# Mutating a minibinder against a recombinase domain

The target is a resolvase/invertase-type recombinase catalytic domain-containing protein from Halobacteriales.

Target sequence: MPATETTGEIRAALYVRETLPTPAQKCRQKAIARLERLTAEGPLEGYSVTSWAKRIPVAGTDSGLERDRYNEFARWARENGIRLTPFFHTRECYSMETGEKRTELVLPAVCIALYEGDELQTVTPHATETTTVSVQDCLDRLSEQATGESQQTVLTAD

Starting binder sequence: MDFKSFDELRDYFLIVALAYNLKEAAEEFIEILETSESEEEKWRRALRLFRRYILEYMAEEEAEN

Backbone model:
Amino acid sequence: MPATETTGEIRAALYVRETLPTPAQKCRQKAIARLERLTAEGPLEGYSVTSWAKRIPVAGTDSGLERDRYNEFARWARENGIRLTPFFHTRECYSMETGEKRTELVLPAVCIALYEGDELQTVTPHATETTTVSVQDCLDRLSEQATGESQQTVLTAD
Amino acid sequence: MDFKSFDELRDYFLIVALAYNLKEAAEEFIEILETSESEEEKWRRALRLFRRYILEYMAEEEAEN
Repeated sequence: MPATETTGEIRAALYVRETLPTPAQKCRQKAIARLERLTAEGPLEGYSVTSWAKRIPVAGTDSGLERDRYNEFARWARENGIRLTPFFHTRECYSMETGEKRTELVLPAVCIALYEGDELQTVTPHATETTTVSVQDCLDRLSEQATGESQQTVLTAD
Repeated sequence: MDFKSFDELRDYFLIVALAYNLKEAAEEFIEILETSESEEEKWRRALRLFRRYILEYMAEEEAEN
């Protein structure tokens, strides 16, 4: 599968929590502005902004935005030797109403997924064995592609 | 600064570290998470990192309010 060609077909999906502390609000504002510029300048075909929950139950049978995206992202991470923890992580909680324990998935406050067609290319934030890759790193890399360092470079997860 | 759980500290720490791209802070925090130390020791080390890397950003937020 050739992974060396990028043709301006990249789409970005930005996921953000509805309620954010101020640093995350600033991160969201900056990310949206940069995505607008990248779409106008050509490396992005477009982008979306979607609110998502801070936490969802792990035990569940129904589809939902957060569950479907997490399952997709986790599969991608496993296949590429990438860790989504601690930015996505699980916790135990206790229901006062029922007396039962539940495991919840905690989602990051700000997350960008990049797609080429239907194929997930990367998710940020994430960690490798040696470093972290932030939403800002993701946007920096896209901006470098737009600024005359234009090379058809496919983001790879090693 | 008063966090009621390690999960609250983790969430806020990583939000700030990622928002300001504080690579060293994020990486040191992850190292704490990966140790086999007791939860109390992880808590103590995480609070020290918080004071070292994150606290100044809270002061800026408070000054704006």

All structures and binding outcomes here are computed, not measured.

## D to Q at position 7, K to R at position 23

Q: Binder D7 forms a salt bridge with target R91, while binder K23 pairs with target D137 and hydrogen-bonds to the T132 backbone. What happens when both change?

A: Predicted affinity falls sharply, and no reliable binding mode emerges. Glutamine's missing charge or arginine's bulkier tip could be responsible.

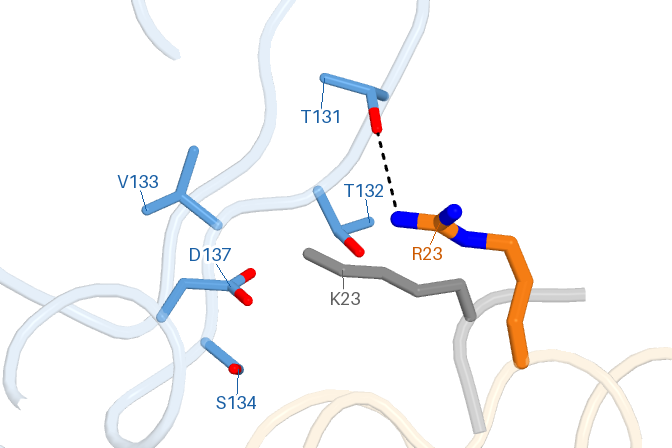
K to R at position 23 near target T132 and D137, with the old side chain gray, the new one orange and target residues blue. Throughout, dashed lines are the polar contacts of just the one model drawn; the text counts only contacts that most of the models share.

## A to S at position 26, L to K at position 33

Q: In helix 2, binder A26 grazes target T132 and binder L33 rests on target P86. How do polar replacements fare?

A: They are strongly disfavored by the calculation, leaving the binder's placement uncertain. Charged lysine is plausibly a poor partner for the nonpolar proline ring.

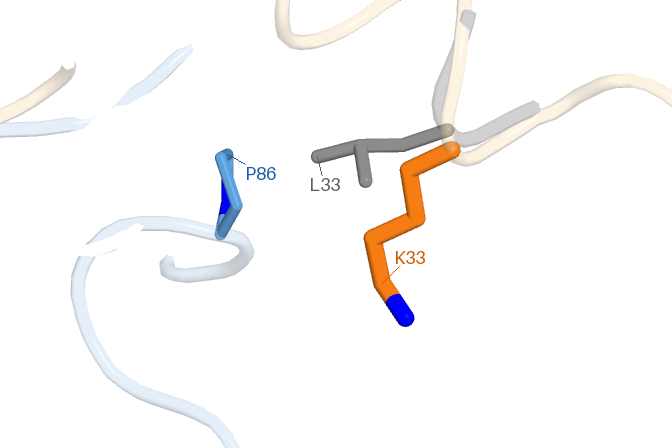
L to K at position 33 near target P86, overlaid on the parent's pose.

## D to E at position 11, A to S at position 19

Q: Binder D11 pairs with target R17 and K54. Binder A19 touches target P23, and its backbone hydrogen-bonds to Q136. What do slightly larger residues do?

A: Computed binding goes down. E11 keeps the salt bridges, but S19 trades alanine's contacts for target C27, and binder D7 stops packing against target R91. Either mutation may shift helix 1.

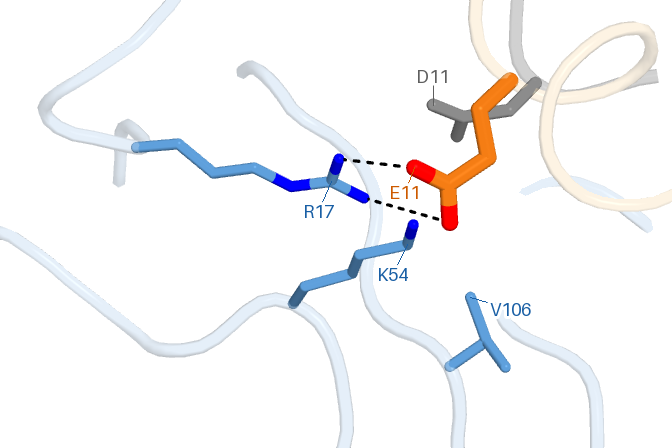
D to E at position 11, with target R17, K54 and V106.

## I to T at position 15

Q: Binder I15 nestles against target P21, A24 and A109. Can threonine stand in?

A: Predicted affinity falls. T15 retains only A109, and binder A19 loses target P23 and Q136, although binder E61 gains a salt bridge to target K26. In this parent sequence, the smaller, polar side chain apparently seats helix 1 less well.

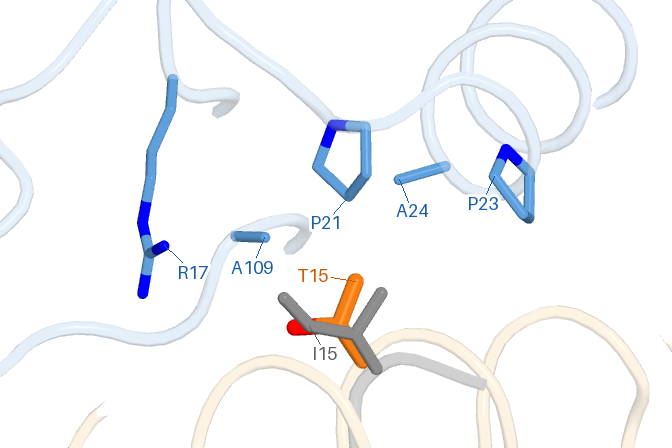
I to T at position 15, with target P21, A24 and A109.

## D to W at position 7, Y to V at position 12

Q: Binder D7 pairs with target R91, and binder Y12 brushes target P21 and P23. What follows from these replacements?

A: Computed binding drops steeply, with no dependable pose. Losing the charge at position 7 is again a possible cause, though never tested alone.

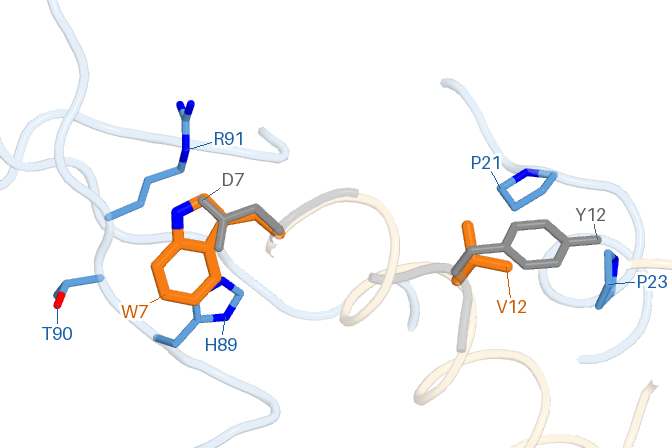
D to W at position 7 and Y to V at position 12 near target R91, P21 and P23, overlaid on the parent's pose.

## N to D at position 21

Q: Binder N21, in the loop after helix 1, hydrogen-bonds to target S134 and D137. How does a similarly shaped acid compare?

A: The calculation strongly disfavors it. D21 places negative charge beside target D137, and binder L18 loses target S134. Repulsion and the loss of asparagine's hydrogen-bond donor are likely reasons.

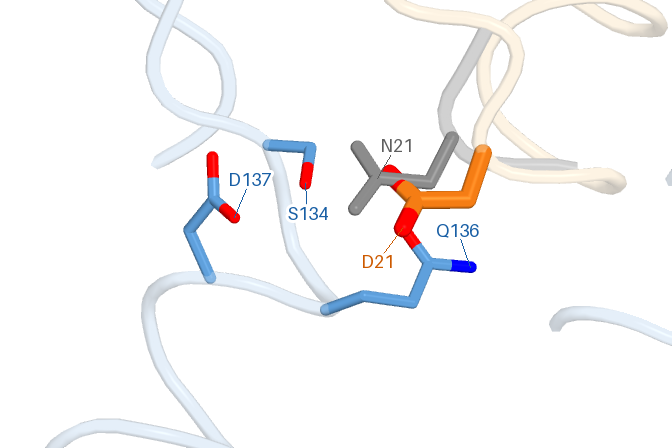
N to D at position 21, with target S134, Q136 and D137.

## L to T at position 14, I to L at position 30

Q: Binder L14 covers target P86 and F87, and binder I30 also meets P86. What does reshaping both do?

A: Predicted affinity plunges, and the model cannot place the binder confidently. This nonpolar patch probably needs a close fit, which either mutation could spoil.

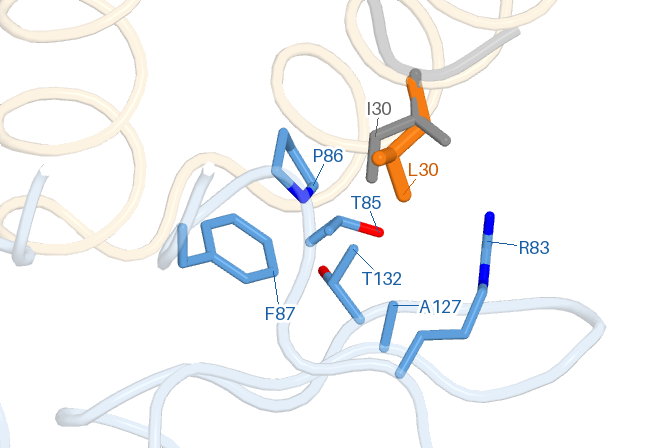
I to L at position 30, with target P86 and F87.

## L to V at position 18, I to K at position 30

Q: Binder L18 lies against target F87, P125 and S134, and binder I30 against P86. What is the effect of these mutations?

A: Computed binding goes far down, without a trustworthy pose. Valine shortens one side chain and lysine charges the other, so both may erode hydrophobic packing.

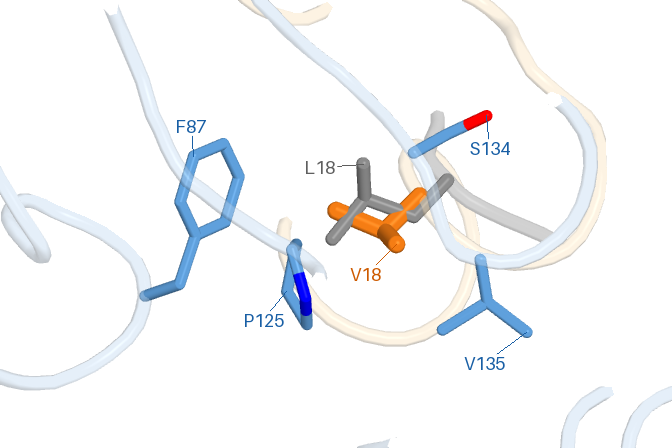
L to V at position 18, with target F87, P125 and S134.

## V to W at position 16, N to H at position 21

Q: Binder V16 touches target P23, and binder N21 bonds to target S134 and D137. How do rings fare here?

A: The design is heavily disfavored by the calculation, and its pose is unresolved. Tryptophan may crowd P23, or histidine may miss asparagine's hydrogen bonds.

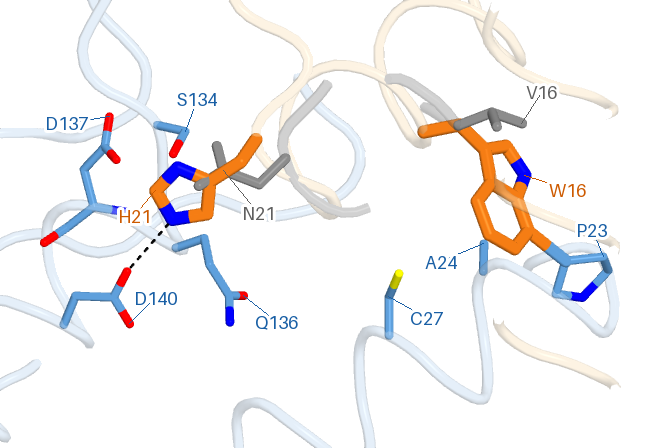
V to W at position 16 and N to H at position 21, with target P23, S134 and D137.

## E to M at position 27

Q: Binder E27, in helix 2, touches and hydrogen-bonds to target T131. What does methionine do?

A: Predicted affinity rises, and this becomes the parent sequence. M27 spreads along target T130, T131 and T132, while binder E61 leaves target T22 and P23. A flexible nonpolar chain likely suits the threonines' methyl groups better than an acid does.

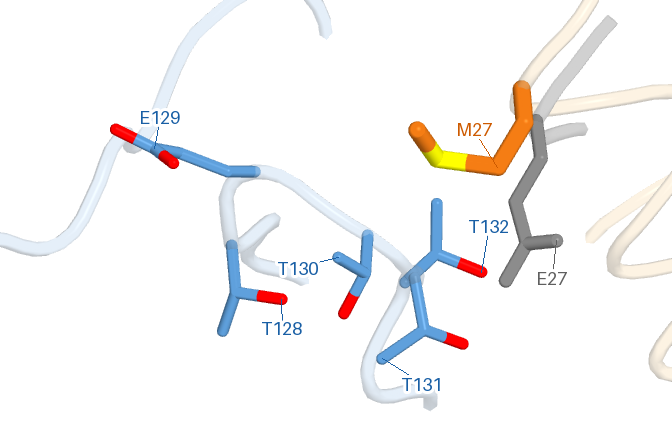
E to M at position 27, with target T130, T131 and T132.

## A to S at position 26, E to N at position 34

Q: Binder A26 now packs against target T132, and binder E34 pairs with target R83. What happens when both change?

A: Computed binding holds about level, so the parent sequence stays. S26 keeps T132, while N34 has no lasting partner, suggesting the salt bridge is dispensable. Serine's tolerance here also points toward lysine 33 as the problem in design two.

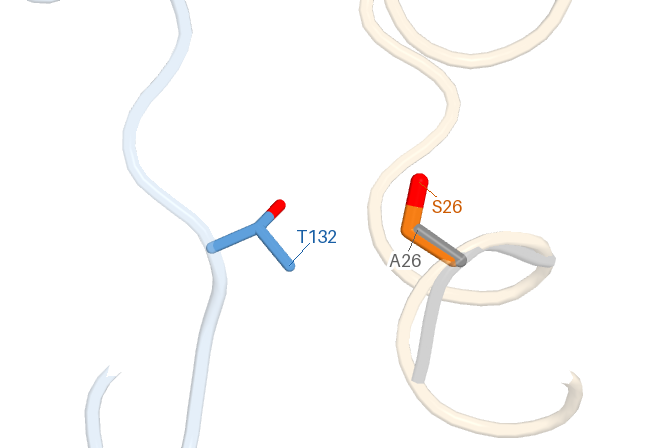
A to S at position 26, with target T132.

## A to L at position 26

Q: Binder A26 touches target T132. What does a larger hydrophobic residue do?

A: Predicted affinity barely moves, and alanine stays. L26 also reaches target F87, but binder Y12 loses target P21, perhaps offsetting the gain.

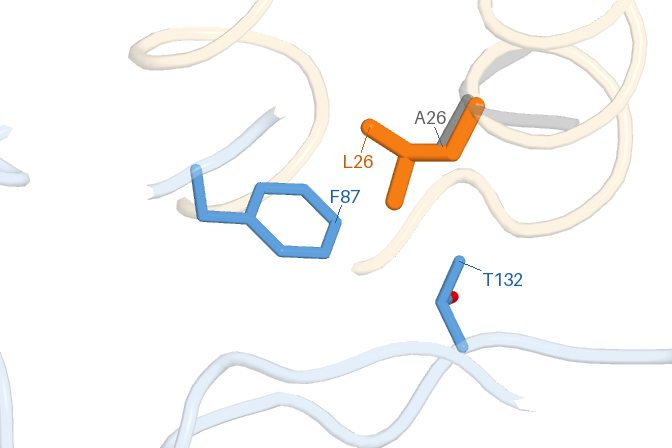
A to L at position 26, with target F87 and T132.

## R to M at position 10, I to T at position 15

Q: Binder R10 lies against and hydrogen-bonds to target H89, and binder I15 meets target P21, A24 and A109. How does this pair fare?

A: It is favored by the calculation and becomes the parent sequence. M10 keeps H89, and T15 touches only P21. Binder D7 gains a hydrogen bond to target H89, and binder E8 gains salt bridges to target K54 and R55. Removing arginine may ease helix 1's approach to this positive surface. Threonine was disfavored alone, but in a different parent sequence, so neither mutation can take sole credit.

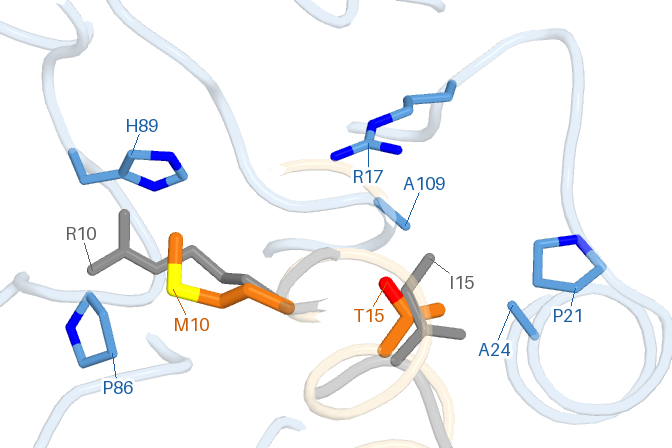
R to M at position 10 and I to T at position 15, with target H89 and P21.

## A to L at position 26, with M10 and T15 present

Q: Binder A26 still touches target T132. What does leucine do in this parent sequence?

A: Computed binding is essentially unchanged, and leucine is not kept. L26 again adds target F87, but the new polar bonds of binder D7 and E8 disappear, possibly cancelling any benefit.

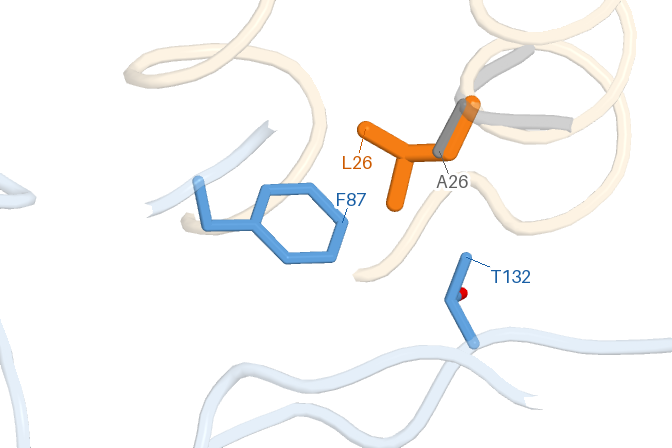
A to L at position 26, beside target F87 and T132.

## L to A at position 14, N to Q at position 21

Q: Binder L14 covers target P86 and F87, and binder N21 bonds to target S134 and D137. What if one shrinks and the other lengthens?

A: Predicted affinity falls drastically, and no convincing pose remains. Alanine may leave a gap, and glutamine may overshoot asparagine's partners.

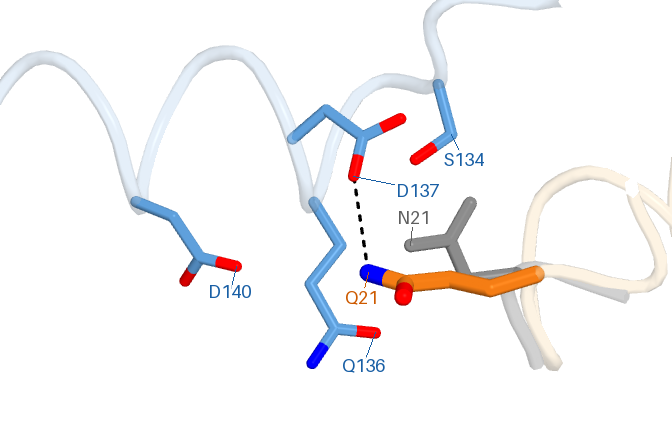
N to Q at position 21, with target S134 and D137.

## Y to K at position 53, E to F at position 61

Q: In helix 3, binder Y53 has no persistent target contact, and binder E61 pairs with target K26. What do these mutations do?

A: The calculation shows no clear preference, so the parent sequence stands. Neither new residue engages the target steadily, suggesting these positions contribute little.

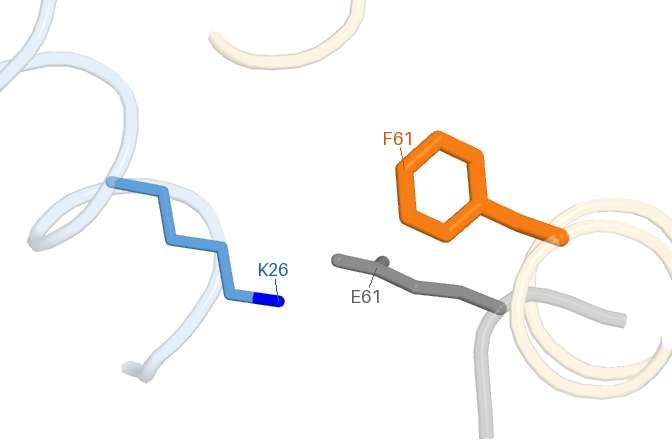
E to F at position 61, with target K26.

## What the predictions favor

The best design carries R to M at position 10, I to T at position 15 and E to M at position 27. Its modelled interface is confident, and its predicted affinity is far above the start's.

Final sequence: MDFKSFDELMDYFLTVALAYNLKEAAMEFIEILETSESEEEKWRRALRLFRRYILEYMAEEEAEN

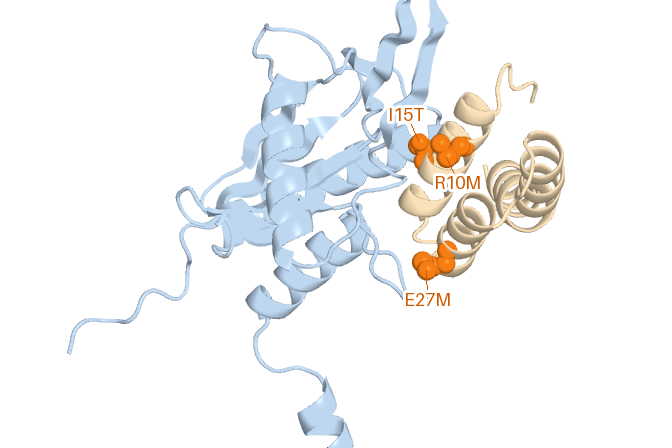
The final complex, with the target pale blue, the binder pale orange and mutated side chains as orange spheres.

The predictions favor hydrophobic binder residues L14, L18, I30 and L33 over target P86 and F87, and methionine at position 27 along target T130 to T132. Shrinking or charging the former group is disfavored, though the evidence comes from paired mutations.

They also favor keeping binder N21 and K23 facing target D137, and above all avoiding an acid at position 21. Acidic binder residues D7, E8 and D11 suit the target's positive R17, K54, R55 and R91. Binder M10, against target H89, and T15, against target P21, are supported only together, while the small A19 sits against target P23. Binder positions 26, 34, 53 and 61 appear tolerant, with no predicted gain from the replacements tried.